Interviewer: We start with a nanobody and its target, the ribosomal silencing factor RsfS from Bacteroidota.

Target: MIKKPKVADAQTLVKVINDSLLEKKGEDILILDLKKTGTSVCDYFVICTGKSETHVNTLAQYVEHNVQEVLKDKPWQKEGYENKEWILLDYVNVIVHVFQAKSRNFYRLEQLWADGEVIAI

Starting nanobody: QVQLVESGGGSVQAGGSLRLSCAASGNIDGIVEMGWFRQGPGKEREGVASIFVPPDFGYYTDSVKGRFTISQDNAKNTIYLQMNSLKPEDTAMYFCAGRGVEEDEYGEPKGVEYWGRGTQVTVSS

The predicted pose of the binder on its target:
């Protein structure tokens, strides 16, 4: 019997992402659990602010590196590496958002999803 | 004051394709995310796909990845759901939704959502 590869548990993935962002000094890290909103497409948003284009890029790349090394997982898709104002990493059940502050203040994802549950790790 | 109108539903055989459209009108300036949701017979409503506007980034529930594509036309205030390789389990009423931030009566930001009336998709085996 051929077993399918295991997808990392979403909570474990969120932990590795959060640790990666902390290690590279990501700012204002926020984890939203969206499962009980009734109107979400994914389970978690992980939201972080970087100080500059370079810092946003470093944060996102380090997340990708660590998730690959620790969990052997990669994003289904990714966006925003060209402009580095908002990089998105789509891990299916978890979407990572790495913003510059201006873009984060414009989109206001925490108010947009205020019915989500803030998770402390 | 926000109206969302879906179209493009219908009947198709398994393996077929349909393209859904959702036209938004009214006071839409505060909407920054739009999406598609569905409810099959006797089931709870579930998310299908969502798109941020901008940066034109779509994301999907696992069961439709690789088969469905969400997109937008800003000039028409319209989003689309291209549904390929349709399966009988995709049979559902498909709803368009928009999500934004508005101010409440005290001037505080509040998340709001708007819903269309739905369009039926039926996939026969």
């Amino acid at each position: 019997m051929i077993k399918k590869p295991k997808v990392a548990d979403a909570q474990t993935l969120v932990k590795v992402i959060n640790d990666s962002l902390l290690e590279k000094k990501g700012e204002d890290i926020l984890i939203l659990d969206l499962k009980k909103t009734g109107t979400s497409v994914c389970d978690y948003f992980v939201i972080c602010t970087g100080k500059s284009e370079t810092h946003v890029n470093t944060l996102a790349q380090y997340v990708e590196h660590n998730v690959q090394e620790v969990l052997k997982d990669k994003p289904w898709q990714k966006e925003g590496y060209e402009n580095k104002e908002w990089i998105l990493l789509d891990y299916v059940n978890v979407i990572v958002h790495v913003f510059q502050a201006k873009s984060r203040n414009f989109y206001r994802l925490e108010q947009l999803w205020a019915d989500g549950e803030v998770i402390a790790i | 004051q926000v109206q969302l109108v879906e179209s493009g539903g219908g009947s198709v055989q398994a393996g077929g394709s349909l393209r859904l459209s959702c036209a938004a009108s009214g006071n839409i300036d505060g909407i920054v995310e739009m999406g598609w949701f569905r409810q099959g017979p006797g089931k709870e409503r579930e998310g299908v796909a969502s798109i941020f506007v901008p940066p034109d980034f779509g994301y999907y529930t696992d069961s439709v990845k690789g088969r469905f594509t969400i997109s937008q036309d800003n000039a028409k205030n319209t989003i689309y759901l291209q549904m390929n390789s349709l399966k009988p389990e995709d049979t559902a009423m498909y709803f368009c939704a928009g999500r934004g931030v508005e101010e409440d009566e005290y001037g505080e930001p509040k998340g709001v959502e708007y819903w269309g009336r739905g369009t039926q998709v039926t996939v026969s085996s």

How does the nanobody sit?

Designer: Every structure and binding outcome here comes from computational prediction, not measurement. Numbering runs sequentially along each chain, without an antibody scheme.

The binder's CDR2 lays F52, F57 and Y59 across the target's strands. E33 in CDR1 and R99 and V101 in CDR3 meet a helical patch around target L112 and W113. Framework residues also reach the target, near its T39 and V92.

Interviewer: Round one mutates the binder with R99Y. What happens?

Designer: It underperforms badly in silico. R99 hydrogen-bonds to target T39 and the L112 backbone, rests against L112 and W113, and forms a salt bridge with D115. With tyrosine, the model cannot place the binder reliably. A rigid, neutral ring may be a poor substitute for a flexible, positive chain.

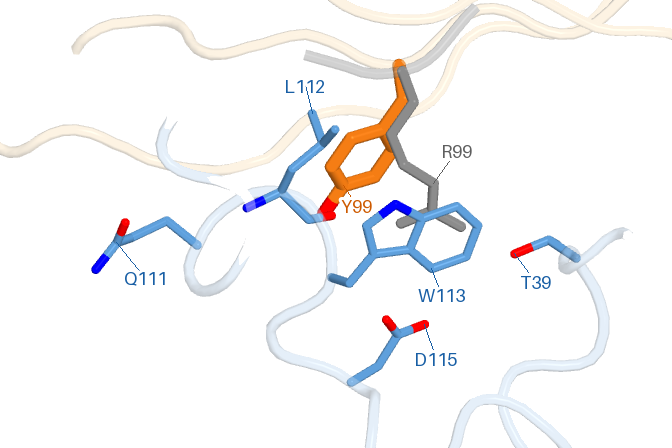
R99Y is overlaid on the earlier pose, with the old side chain gray, the new one orange, and target residues including T39, W113 and D115 blue. Throughout, dashed lines are the polar contacts of just the one model drawn; the discussion ignores those that don't recur across predictions.

Interviewer: And R99N?

Designer: That is also far less likely to bind, by the model, and yields no dependable arrangement. Asparagine can hydrogen-bond, but probably lacks the reach and charge that suit the area around target D115.

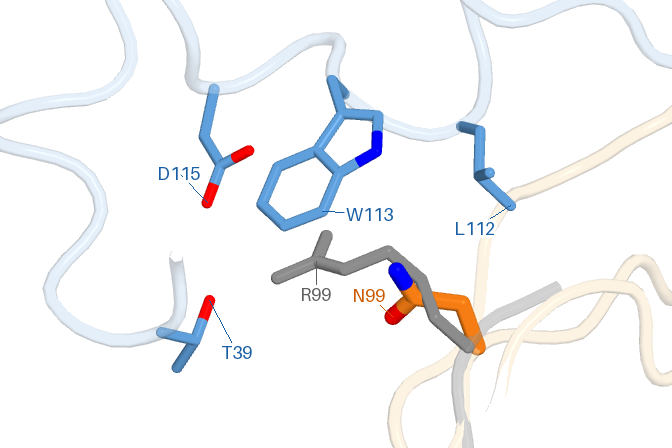
R99N is overlaid on the earlier pose beside target T39, L112, W113 and D115.

Interviewer: What about Y59A?

Designer: It is predicted to be severely damaging. The tyrosine covers target V41, F45 and I95, a hydrophobic patch that alanine's methyl group could hardly fill. That is an inference, since the variant's placement is uncertain.

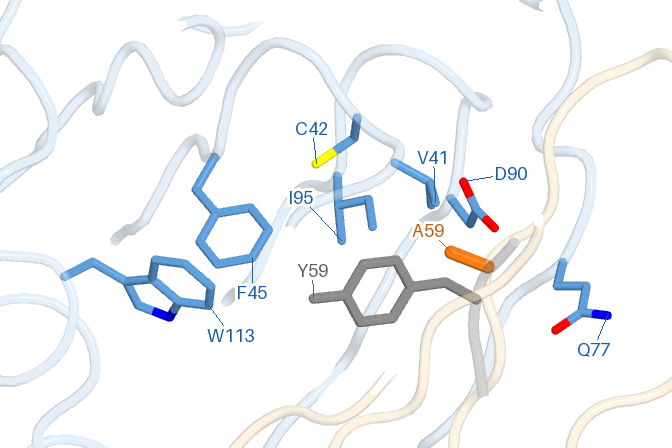
Y59A is shown with target residues including V41, F45 and I95.

Interviewer: How do P54R and F57K fare together?

Designer: They are expected to reduce affinity sharply. Originally, the backbone of P54 hydrogen-bonds to target Y107, while F57 lies against target Q77, E79 and L88. No convincing complex emerges afterward. Losing proline's rigidity or the aromatic surface could matter, but this round cannot separate them.

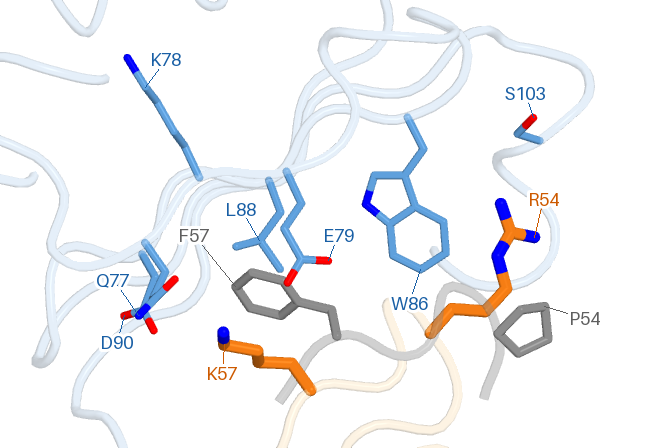
P54R and F57K appear with target residues including Q77, E79, W86 and L88.

Interviewer: What does F52L do?

Designer: The variant is expected to be a much weaker binder. F52 nestles among target F45, W86, H97 and L109, whereas leucine keeps only W86. The backbone bond from binder P54 to target Y107 also goes. Being hydrophobic is apparently not enough to fill this pocket.

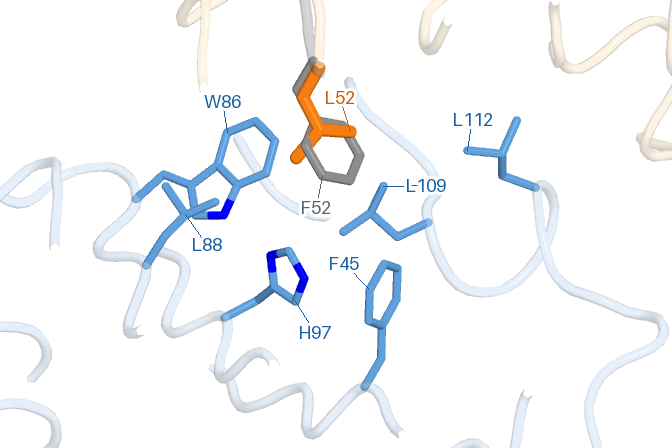
F52L is shown among target residues including F45, W86, H97 and L109.

Interviewer: And G58K with Y59H?

Designer: The pair heavily underperforms in silico. G58 makes a backbone hydrogen bond to target Q77, and Y59 covers the hydrophobic patch. The variant has no trustworthy pose. Lysine might strain the backbone, or the smaller, more polar histidine might suit the patch poorly, but neither is tested alone.

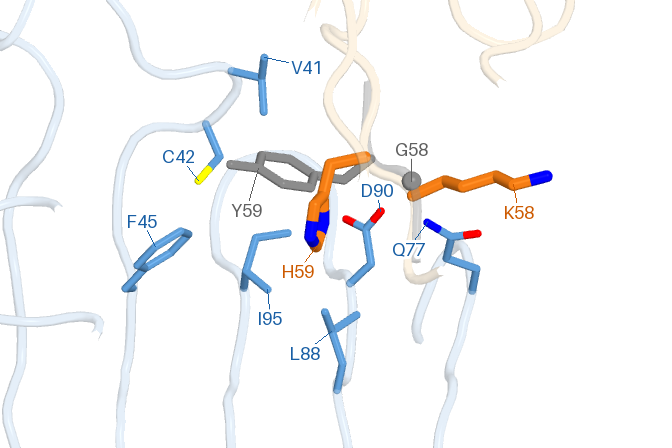
G58K and Y59H appear with target residues including V41, F45, Q77 and I95.

Interviewer: How about F57V?

Designer: It is less likely to bind, by the model, though the drop is milder than the earlier ones. Valine keeps contact with target E79 and L88 but loses Q77, plausibly because it spans less of the strand surface than a ring. The starting sequence remains the working design.

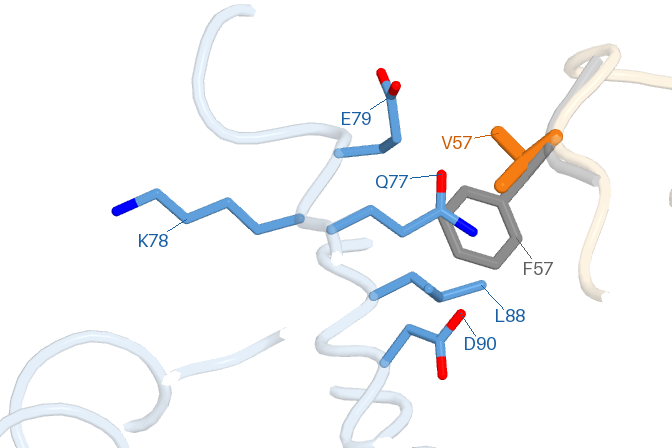
F57V is shown with target residues including Q77, E79 and L88.

Interviewer: What comes of V101L?

Designer: It is expected to enhance affinity, and it enters the working design. Like valine, leucine touches target R108, Q111 and L112, and its extra length may fit that helical surface better. Elsewhere, binder F37 and S50 gain contact with target V41, while binder P54 loses its hydrogen bond to target Y107 and binder K65 its salt bridge to target D90. These mixed changes leave the cause unsettled.

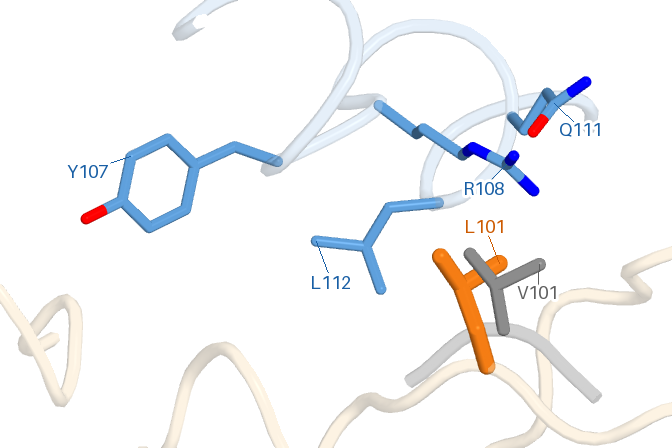
V101L appears beside target Y107, R108, Q111 and L112.

Interviewer: And R99K on that background?

Designer: It outperforms the working design in silico and is carried forward. Lysine stays against target L112 and W113, though arginine's hydrogen bonds and salt bridge are absent in this prediction, so the contacts do not explain the gain. Alongside tyrosine and asparagine, the result suggests a preference for a long, flexible, positive side chain.

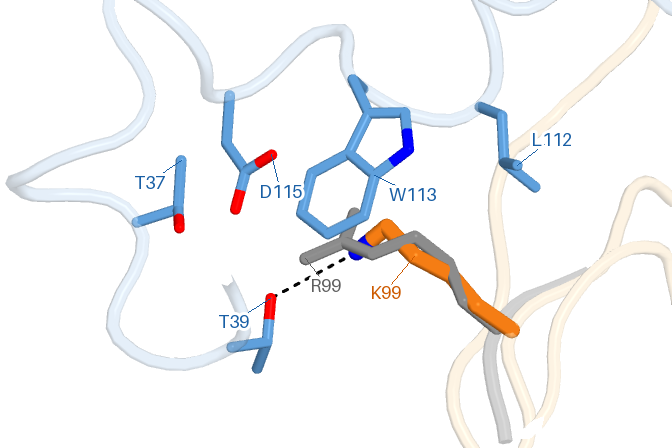
R99K is shown with target residues including T39, L112, W113 and D115.

Interviewer: What happens with E33N?

Designer: The model makes binding much less likely. The glutamate both hydrogen-bonds to target W113 and leans against it, while the asparagine variant cannot be positioned with confidence. A shorter, neutral side chain may fail to reach the tryptophan's ring NH.

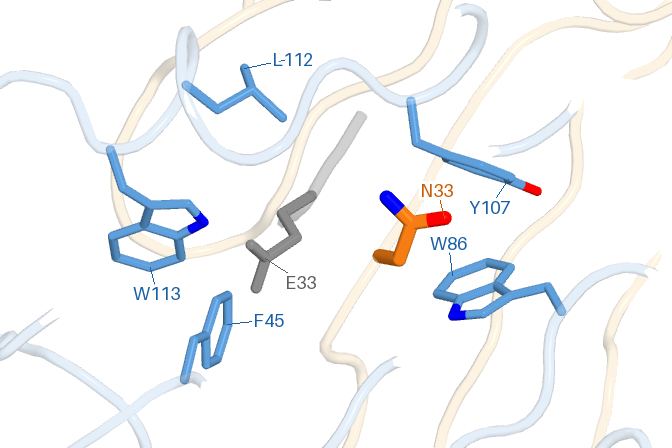
E33N appears with target residues including L112 and W113.

Interviewer: How does F52W do?

Designer: It is predicted to be highly damaging. Tryptophan touches the same target residues that phenylalanine now does: F45, W86, L88, H97 and L109. Its neighbours change, however. Binder F57 trades target Q77 and D90 for W86, binder P54 leaves target Y107, and binder Y60 meets target W76. The larger ring may be pushing CDR2 out of its preferred fit.

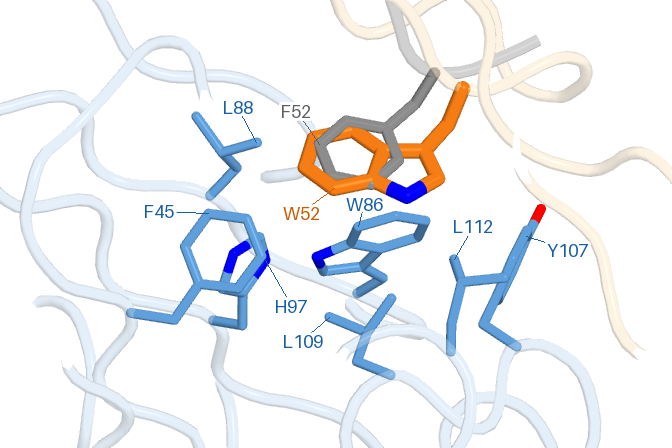
F52W is shown among target residues including F45, W86, L88, H97 and L109.

Interviewer: And F52G?

Designer: A large loss of affinity is expected. Glycine removes the ring entirely, presumably leaving the pocket empty, and the model finds no reliable way to seat the binder.

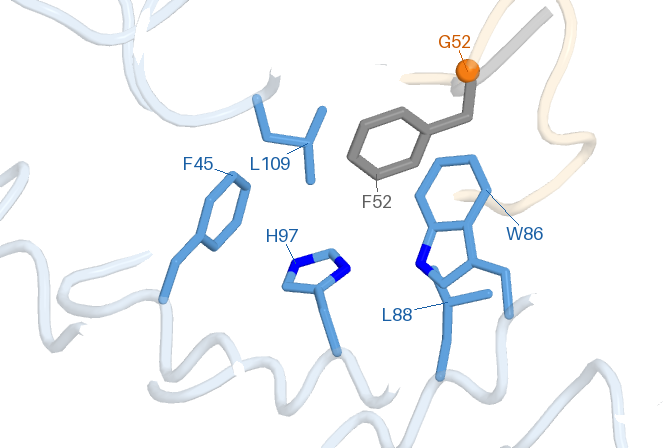
F52G is overlaid on the earlier pose with target F45, W86, L88, H97 and L109.

Interviewer: What about S50F with E113N?

Designer: Together they underperform by a wide margin in silico. Phenylalanine touches target V41, as serine does. E113 lies against target T39 and hydrogen-bonds to it, close to the similarly charged target D115, while asparagine only grazes T39. Binder F52, F57 and Y59 lose contact with target F45, D90 and C42, respectively. Bulk at position 50 may disturb CDR2, though neither mutation is isolated.

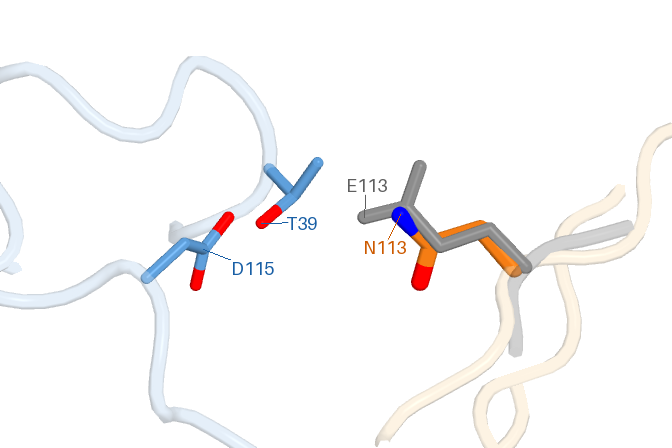
E113N is shown beside target T39 and D115.

Interviewer: And P55I with E113S?

Designer: That combination is predicted to be advantageous, and both mutations join the working design. Isoleucine keeps proline's contact with target W86 and adds L88. Serine gives up the hydrogen bond to target T39, scarcely brushing it, but removes a negative charge near target D115. Extra hydrophobic contact, less repulsion or both could be responsible.

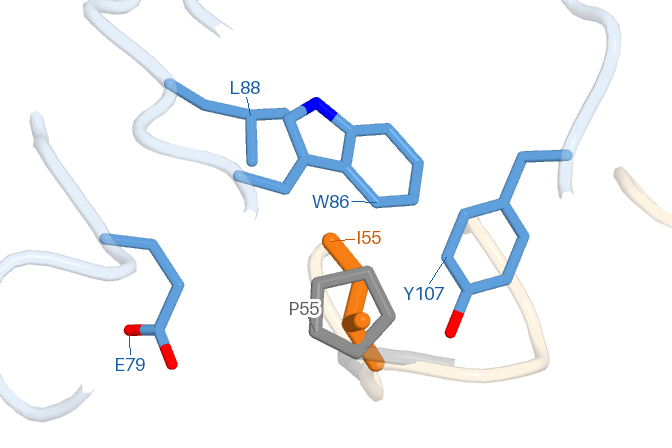
P55I appears with target E79, W86, L88 and Y107.

Interviewer: What does F52G do in this working design?

Designer: Again, the variant is expected to be a far weaker binder, and it is not kept. Without the ring that sits among target F45, W86 and their neighbours, its placement is unresolved. The newer mutations apparently cannot compensate.

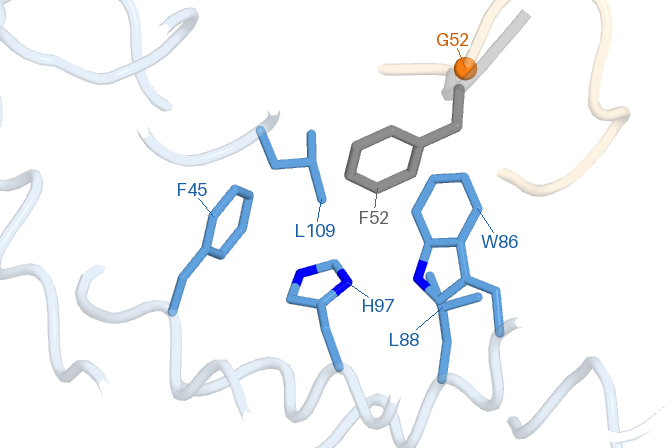
F52G is laid onto the working design's pose among target F45, W86, L88, H97 and L109.

Interviewer: Which design is best overall?

Designer: The one carrying P55I, R99K, V101L and E113S, which far outperforms the start in silico. Its interface is confidently predicted. Here K99 does form a hydrogen bond to target T39 and a salt bridge to D115, and binder G111 pairs backbone to backbone with target Q111.

Final nanobody: QVQLVESGGGSVQAGGSLRLSCAASGNIDGIVEMGWFRQGPGKEREGVASIFVPIDFGYYTDSVKGRFTISQDNAKNTIYLQMNSLKPEDTAMYFCAGKGLEEDEYGEPKGVSYWGRGTQVTVSS

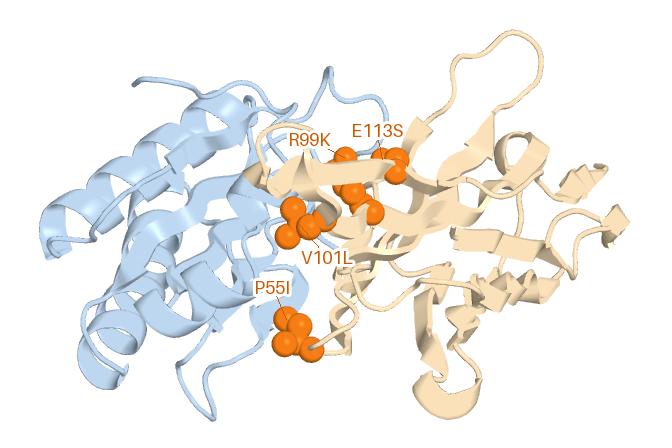
The final complex shows the target in pale blue and the binder in pale orange, with side chains that differ from the start as orange spheres.

Interviewer: So what does this target want from a binder?

Designer: Over the target's strands, the predictions favor well-fitted aromatics in the binder: phenylalanine at 52 and 57, and tyrosine at 59. Against the helical patch, they favor glutamate at 33, a long positive side chain at 99, preferably lysine, and leucine at 101. Isoleucine at 55 and serine at 113 are supported only as a pair.

They argue against shrinking or enlarging F52, trimming F57 or Y59, shortening and neutralizing E33, or removing the charge at 99. They also disfavor the combinations P54R with F57K, G58K with Y59H, and S50F with E113N.